Q: A glutamate on a strand lies at the heart of this site, on a GIY-YIG nuclease family protein. The binder is an antibody Fv.

Target: MVRTFHVYILTSVNRNVMYVGVTNNLENRLAEHRSGKGSAFTRRYQVHTLVHAEEYQYIEDAIAREKEIKGWRRSKKDALIEVTNPSWADLFETMVVIDPSLRSG

Starting binder: VH: EVQLVESGGGLVQPGGSLRLSCAASGFTFSKYAIHWVRQAPGKGLEWVASIHVLVSRISYADSVKGRFTISADTSKNTAYLQMNSLRAEDTAVYYCARASPPSTPDRLGYWGQGTLVTVSS VL: DIQMTQSPSSLSASVGDRVTITCRASQSIIIDLAWYQQKPGKAPKLLIYSFTNLQSGVPSRFSGSRSGTDFTLTISSLQPEDFATYYCQQESLFSAFALTFGQGTKVEIK

This is the structural model for those sequences.
């Protein structure tokens, strides 16, 4: 099985709160956040909307990218999201269209 | 109207260096991912490196990591591939390709005509 | 590395034949797929994106389909200009910068 890693950005519905994370299993990690079993931060602020993700083959590249993004001003994070997701759509819903089994678990 | 023109290919000895250029026109350069894709004679397509200036993203294939460097000069609308420590297996036609549309960085809708790099003694 | 396994490596066909080329992705979730055509001495040309969508200017005899992790390019009635090499390429749902091509399928005159 080929391992992949994702750097991802979650937002609250109103986009006021952002969370940047890295994972080796994006679909599982998203399920955790959406069910309230994610980080204390994302649970407290209802930060569940997947607005951006980047795929990496090696964990060290993903960690370096996560650290880079976390250091950006909000306006640059917004630009990153808007390059590929100008409507700020919940990309998890797109994943479910591609693979409906993600909804059930 | 969208054009990509590669240049800088040629004959070089093993261990040598070469810099390829991809001159772009007809679009806002920093908004699109730019990729280098190579093809050895008689072989398939192999992705080499990518750059997205606006979002500061650079990636390399394992076969070239540590030897090749992708960069860009937005004032000249040009991407570069600096190739060091060249090996015979780097012999290929090198294509520059652009994403289309900008929201799908890995969909390669525009390609240059390629520049040949030959690494031989 | 993510692998795209393309089959067959080559095939021989006659004008008018129905041609089917298959590509299998190593991962089924959050992946899209594109098809490219390449003629000798020329750069690749995008034919199909997002599994089934024809790029502008591509003839309707080309079609793409998906069944699970298997993706298929079909040429319904092969024309003389269709003798070429075809590549699948993973499109990530996310901004992928580790692009993966299949090894290619050469379609030759029988």
């Amino acid at each position: 099985m080929v391992r992949t890693f994702h750097v991802y950005i979650l937002t609250s519905v109103n986009r006021n709160v952002m969370y940047v994370g890295v994972t080796n299993n994006l679909e599982n990690r998203l399920a955790e956040h959406r069910s309230g079993k994610g980080s204390a931060f994302t649970r407290r602020y209802q930060v569940h909307t997947l607005v951006h993700a980047e795929e990496y083959q090696y964990i060290e590249d993903a960690i370096a990218r996560e650290k880079e993004i976390k250091g950006w001003r909000r306006s640059k994070k917004d630009a990153l999201i808007e390059v590929t997701n100008p409507s700020w759509a919940d990309l998890f819903e797109t994943m479910v269209v591609i693979d409906p089994s993600l909804r059930s678990g | 109207e969208v054009q990509l023109v590669e240049s800088g290919g040629g004959l070089v000895q093993p261990g040598g260096s070469l810099r390829l250029s991809c001159a772009a026109s007809g679009f806002t350069f920093s908004k699109y991912a730019i990729h280098w894709v190579r093809q050895a004679p008689g072989k398939g397509l192999e992705w080499v490196a990518s750059i997205h200036v606006l979002v500061s993203r650079i990636s390399y294939a394992d076969s070239v990591k540590g030897r090749f460097t992708i960069s860009a000069d937005t004032s000249k609308n040009t991407a570069y591939l600096q190739m060091n420590s060249l090996r015979a297996e780097d012999t290929a036609v090198y294509y520059c390709a652009r994403a289309s549309p900008p929201s799908t960085p890995d969909r390669l809708g525009y390609w240059g005509q390629g520049t040949l790099v030959t690494v031989s003694s | 590395d993510i692998q795209m396994t393309q089959s067959p490596s080559s095939l021989s066909a006659s004008v008018g034949d129905r041609v089917t080329i298959t590509c299998r992705a190593s991962q089924s979730i959050i992946i899209d797929l594109a098809w490219y055509q390449q003629k000798p001495g020329k750069a690749p040309k995008l034919l199909i994106y997002s599994f089934t969508n024809l790029q502008s200017g591509v003839p309707s005899r080309f079609s793409g389909s998906r069944s699970g992790t298997d993706f298929t390019l079909t040429i319904s009635s092969l024309q003389p200009e269709d003798f070429a090499t075809y590549y699948c390429q993973q499109e990530s749902l996310f901004s992928a910068f580790a692009l993966t091509f299949g090894q290619g399928t050469k379609v030759e005159i029988k």

How do they meet?

A: Every structure and outcome here is computed, with no measurement behind it. Numbering runs sequentially along each chain; binder residues are marked heavy or light, and the rest are the target's. That glutamate, E55, makes a backbone hydrogen bond with heavy R57, while light F94 nestles among H6, L26, A53, L91 and M95. Each variant builds on the template, the best design so far.

Q: Is the predicted binding worse after heavy S56Q with light Q27T?

A: Yes, far worse. In the template, heavy S56 hydrogen-bonds to R65 and K76, and light Q27 to the V2 backbone. The variant has no reliable pose, so its contacts cannot explain the drop. Neither swap is kept.

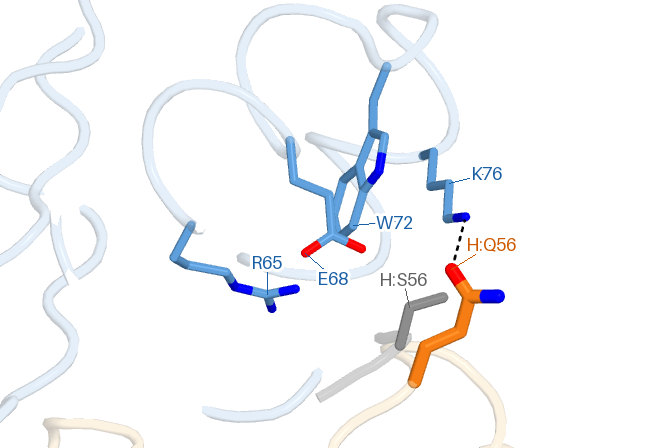
Heavy S56Q, with the old side chain gray, the new one orange, and target R65, E68, W72 and K76 blue. Only one of the repeated predictions is pictured each time, with dashes for its possible hydrogen bonds; the discussion ignores those that don't recur across predictions.

Q: Would light I31R/A96P tighten or loosen the modelled grip?

A: Tighten it, and this becomes the template. Light I31 only grazes I98, whereas the arginine hydrogen-bonds to the T84 backbone. Light A96 has no steady partner, whereas the proline rests on T84. The pose also shifts, taking heavy S103 and heavy P105 off T84, so the gain may reflect the whole rearrangement.

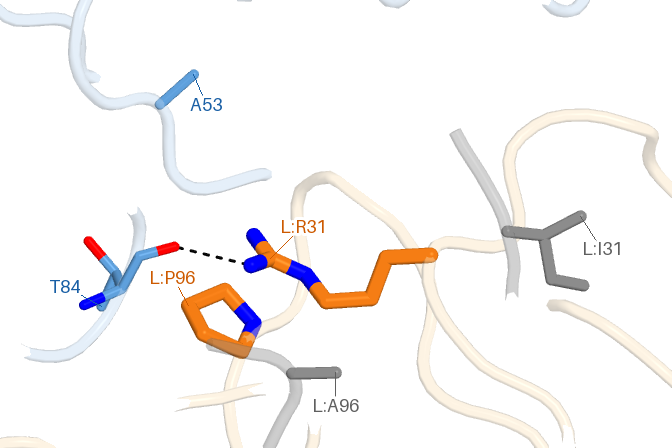
Light A96P and I31R near target A53 and T84, with the old binder laid onto the new pose.

Q: True or false: light I30L/D32K/F97S changes predicted binding very little.

A: False; it improves, and these swaps carry forward. Light 30 goes from brushing I98 to lying against E27, I98 and L102, and light K32 reaches I98 where the aspartate holds nothing. As the pose moves again, light 97 leaves V83 and T84 for E55 and Y56. Better coverage of the nonpolar patch around I98 plausibly helps.

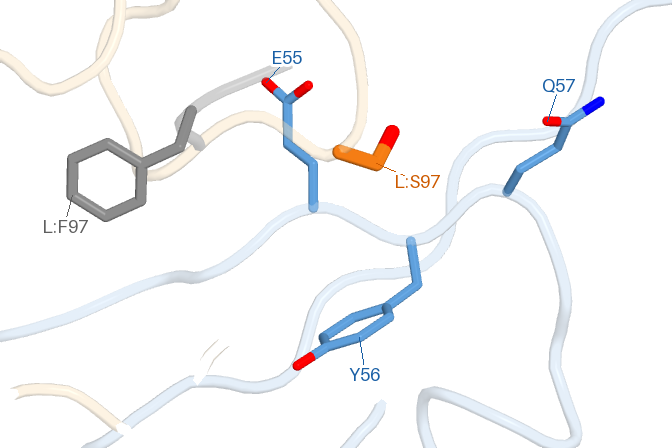
Light F97S beside target E55, Y56 and Q57, with the old binder laid onto the new pose.

Q: Is it expected to bind worse after heavy L54V with light R31K?

A: No, about the same, so the template stays. Valine touches V83 as leucine does. In the current pose light R31 forms a salt bridge with E55, and lysine preserves it, suggesting that either positive side chain serves.

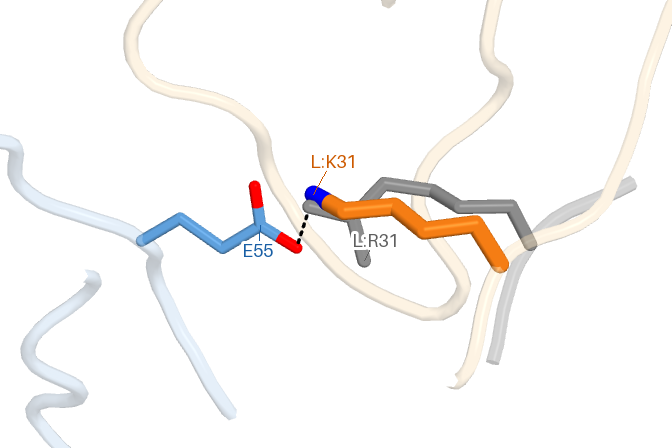
Light R31K beside target E55.

Q: Would heavy L54E with light L30Y/S92T tighten or loosen the grip?

A: Loosen it, by prediction, so the swaps are dropped. Heavy E54 only skims K76 and V83, where leucine packs against V83. Light Y30 gains a hydrogen bond to E27 and contact with M95 but leaves I98 and L102. Light T92 touches E55 without the serine's hydrogen bond. Any of these losses could outweigh the gains.

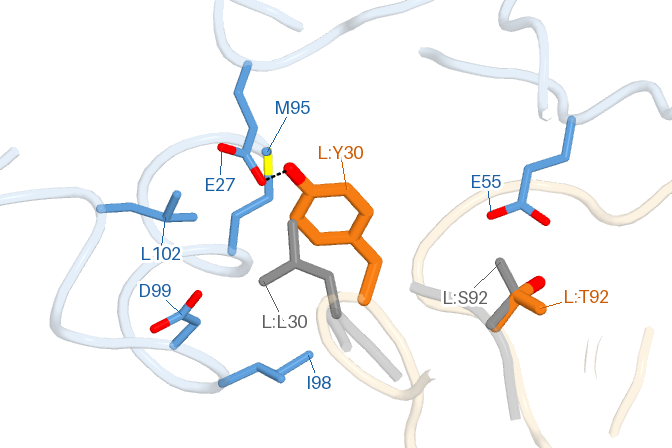
Light L30Y/S92T among target E27, E55, M95, I98 and L102.

Q: True or false: heavy L54F with light F51S/F94K makes little difference.

A: False; predicted binding deteriorates sharply, and the template stands. No dependable pose emerges. In the template, heavy L54 meets V83, light F51 meets I98, and light F94 fills a pocket of L26, L50, A53, L91 and M95. Burying a lysine's charge there is probably costly, though that swap is not isolated.

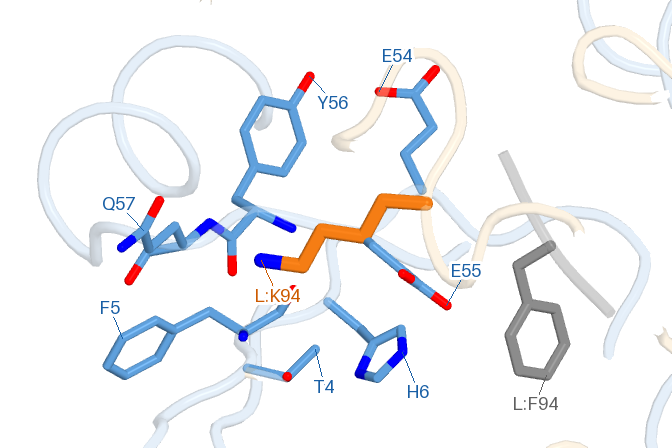
Light F94K near target H6, E54, E55 and Y56, with the variant laid onto the template's pose.

Q: Does heavy L54Q with light I29T make a worse binder?

A: No, it is predicted to bind about the same, and the template is unchanged. Glutamine keeps the leucine's contact with V83, so heavy 54 seems to tolerate a neutral polar group. Light 29 loses only a glancing touch on I98.

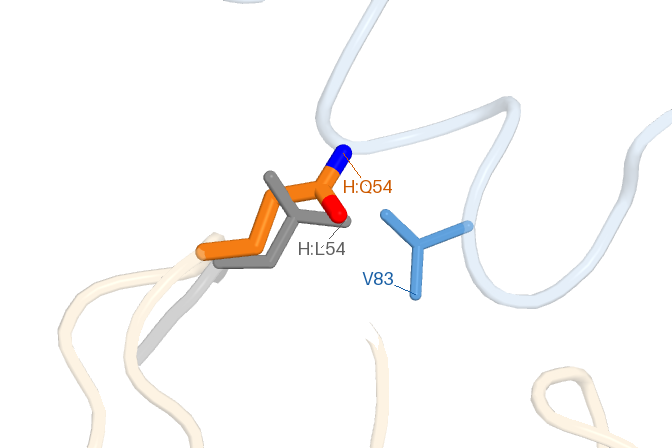
Heavy L54Q beside target V83.

Q: Would heavy L54S with light S95I tighten or loosen the computed hold?

A: Tighten it, giving a new template. Heavy 54 still touches V83. Light 95 keeps its backbone hydrogen bonds with A53 and E55 and its contact with E54, and the isoleucine also reaches T84. Light F94 picks up H6 too. Extra packing beside the paired backbones is a likely reason.

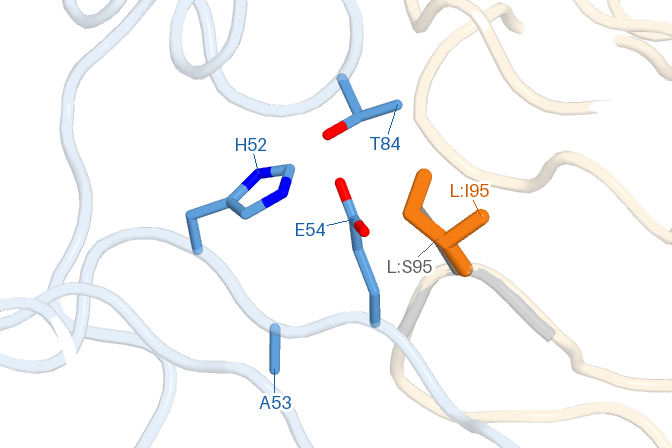
Light S95I among target H52, A53, E54 and T84.

Q: True or false: light R31I/P96A/S97F hardly alters binding.

A: False; modelled binding deteriorates, so these reversions are discarded. Light 31 trades its E55 salt bridge for a faint touch on I98, the clearest suspect. Light 96 skims E55 either way. Light F97 adds Q57 to the serine's contacts with E55 and Y56, while heavy D62 loses its hydrogen bond to Y58.

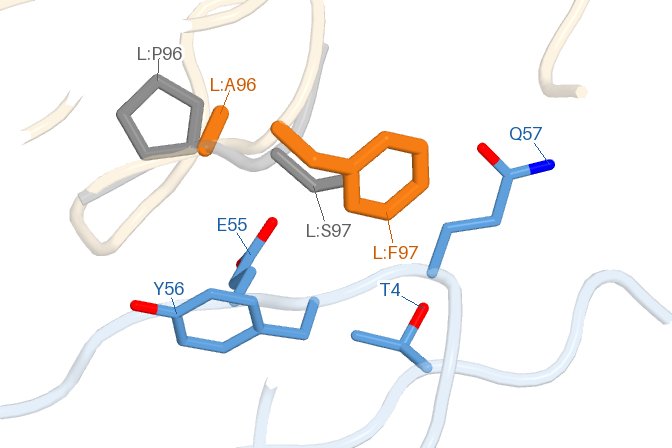
Light S97F and P96A near target T4, E55, Y56 and Q57.

Q: Is binding predicted to be worse after light P96D/S97T?

A: Yes, much worse, and the template holds. Light P96 lies at the edge of E55, and light S97 against E55 and Y56. An aspartate might be repelled by this acidic strand, but the variant has no trustworthy pose to support that idea.

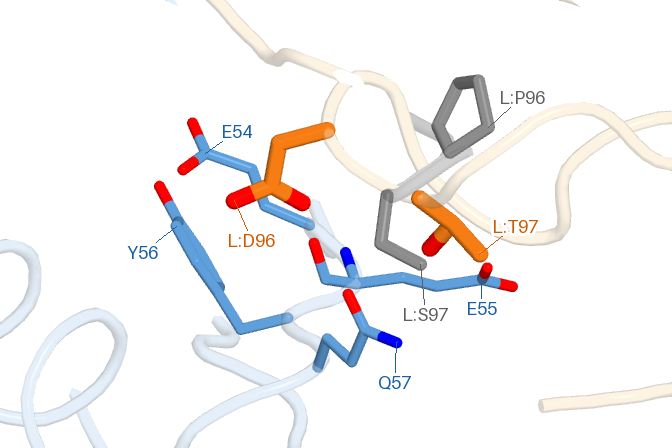
Light S97T and P96D near target E54, E55 and Y56, with the variant laid onto the template's pose.

Q: Would heavy P102Y with light L93Y tighten or loosen the grip?

A: Loosen it greatly in the prediction, so neither stays. Heavy 102 is marginal before and after. Light Y93 keeps M95 and I98 but loses the leucine's contact with T94. Light L30 also leaves I98, and light S92 loses its bond to E55. The larger rings may displace their neighbours.

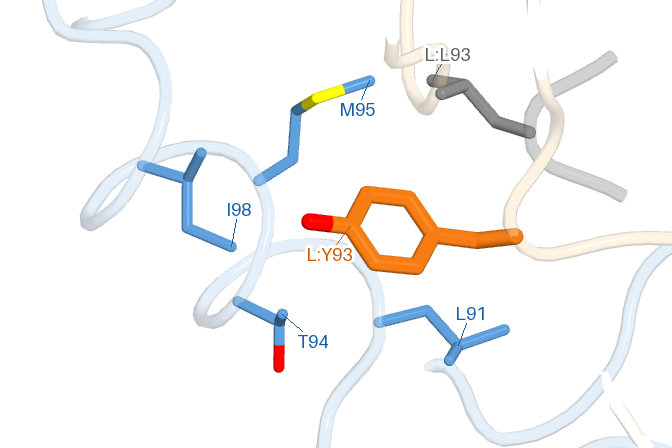
Light L93Y against target L91, T94, M95 and I98.

Q: True or false: heavy S54Y/R57Y with light I95S leaves binding much as it is.

A: False; computed binding falls steeply, and the variant is set aside. The pose shifts, and heavy 54 moves from V83 to A79. Heavy 57 gives up Y56 and the E55 backbone, and light 95 loses all steady contact. Serine there pairs with the strand in earlier templates, so the tyrosines may contribute to the disruption.

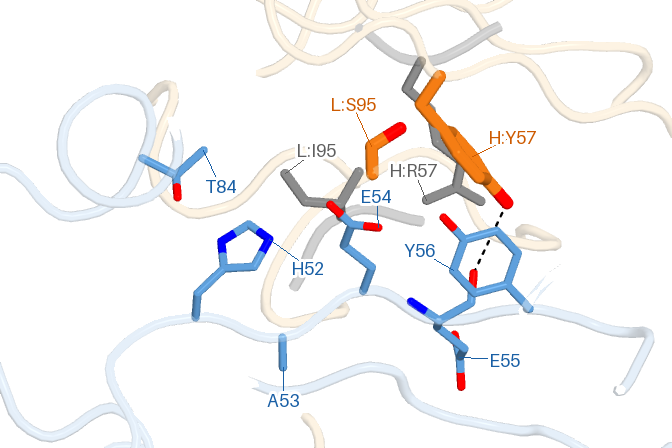
Light I95S and heavy R57Y near target A53, E54, E55, Y56 and T84.

Q: Is it a worse binder after light L30I/I95S?

A: Yes, predicted binding is worse, so the template remains. Light L30 spans E27, M95, I98 and L102, but isoleucine, which branches nearer the backbone, retains only M95. Light S95 keeps the backbone pairing and loses T84. Thinner packing at either position could account for it.

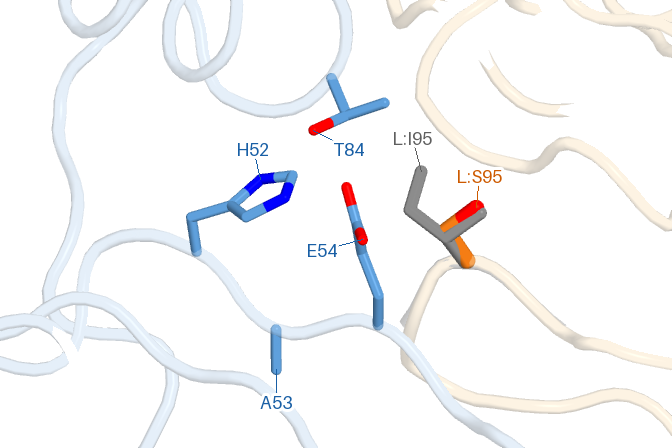
Light I95S beside target H52, A53, E54 and T84.

Q: Would heavy S56Q/R57F tighten or loosen the modelled grip?

A: Loosen it, and both swaps are dropped. Heavy 56 goes from grazing R65 to bonding with it through the binder's backbone. Heavy F57 still lies on Y56, but its ring cannot replace the arginine's hydrogen bond to the E55 backbone, which may be the cost.

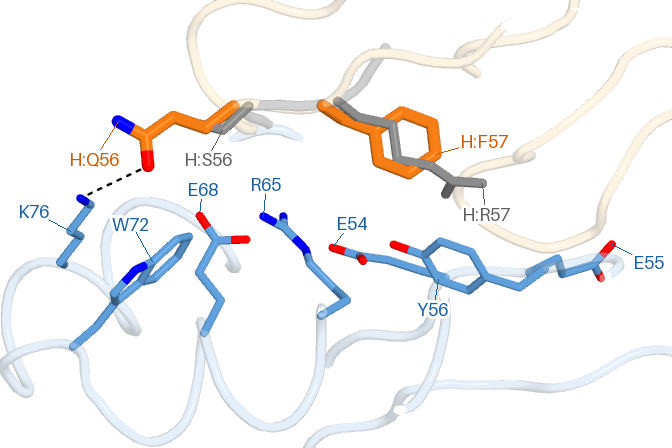
Heavy R57F and S56Q among target E55, Y56, R65 and K76.

Q: True or false: light I95A/P96V changes binding very little.

A: False; it is expected to deteriorate badly, so the template is kept. Light A95 retains A53 and T84 but loses E54 and the backbone bond with E55. Light V96 takes over both and touches Y56, where proline only skims E55. Heavy R57 and light S92 lose their bonds to E55, suggesting that the loop sits less favorably along the strand.

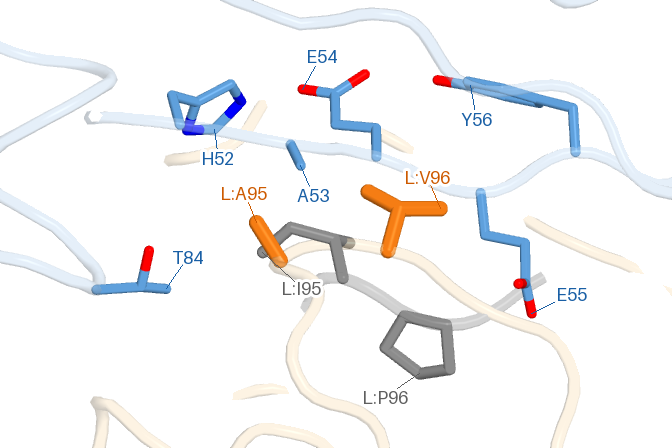
Light I95A/P96V along target A53, E54, E55 and Y56, with T84.

Q: Is the binder worse after heavy P102Q with light F94I/P96R?

A: Yes, far worse by prediction, and the swaps are rejected. Heavy 102 and light 96 remain peripheral, but light I94 keeps only A53 from the phenylalanine's whole pocket. The pose shifts, and light L30 leaves I98 and L102. An underfilled pocket is a plausible cause, though the other swaps may share in it.

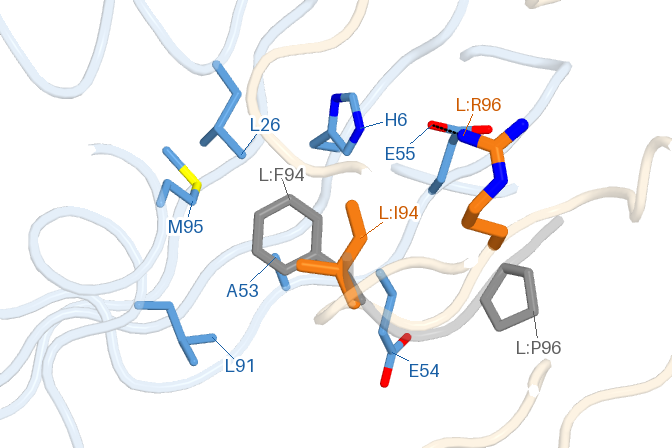
Light F94I/P96R near target H6, L26, A53, E55, L91 and M95.

Q: Which design comes out best?

A: The one carrying heavy L54S and light I30L/I31R/D32K/S95I/A96P/F97S. It is predicted to bind far better than the start, with a confidently modelled interface.

Final binder: VH: EVQLVESGGGLVQPGGSLRLSCAASGFTFSKYAIHWVRQAPGKGLEWVASIHVSVSRISYADSVKGRFTISADTSKNTAYLQMNSLRAEDTAVYYCARASPPSTPDRLGYWGQGTLVTVSS VL: DIQMTQSPSSLSASVGDRVTITCRASQSILRKLAWYQQKPGKAPKLLIYSFTNLQSGVPSRFSGSRSGTDFTLTISSLQPEDFATYYCQQESLFIPSALTFGQGTKVEIK

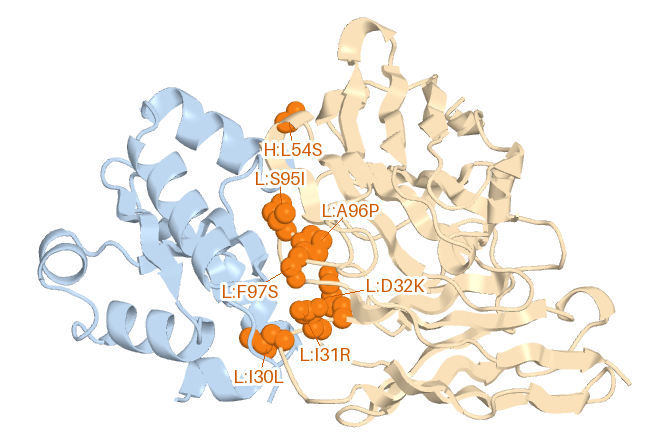
The final complex, with the target pale blue, the binder pale orange, and side chains that differ from the start as orange spheres.

Q: What does this target want from a binder?

A: Since the swaps come in groups, individual preferences are inferences. The predictions favor phenylalanine at light 94 in the pocket around L26, L91 and M95, and isoleucine at light 95, pairing its backbone with A53 and E55 while reaching T84. Around E55 they favor a positive charge at light 31, serine at light 92, and arginine at heavy 57 bonding to the backbone, with proline and serine at light 96 and 97. Leucines at light 30 and 93 cover M95 and I98, with light K32 and light F51 also on I98. Heavy 54 accepts small or medium neutral side chains.

The predictions argue against a charged or smaller residue at light 94, an acid at light 96, a shorter side chain at light 95, and aromatic rings at heavy 54 and 57 or light 30 and 93.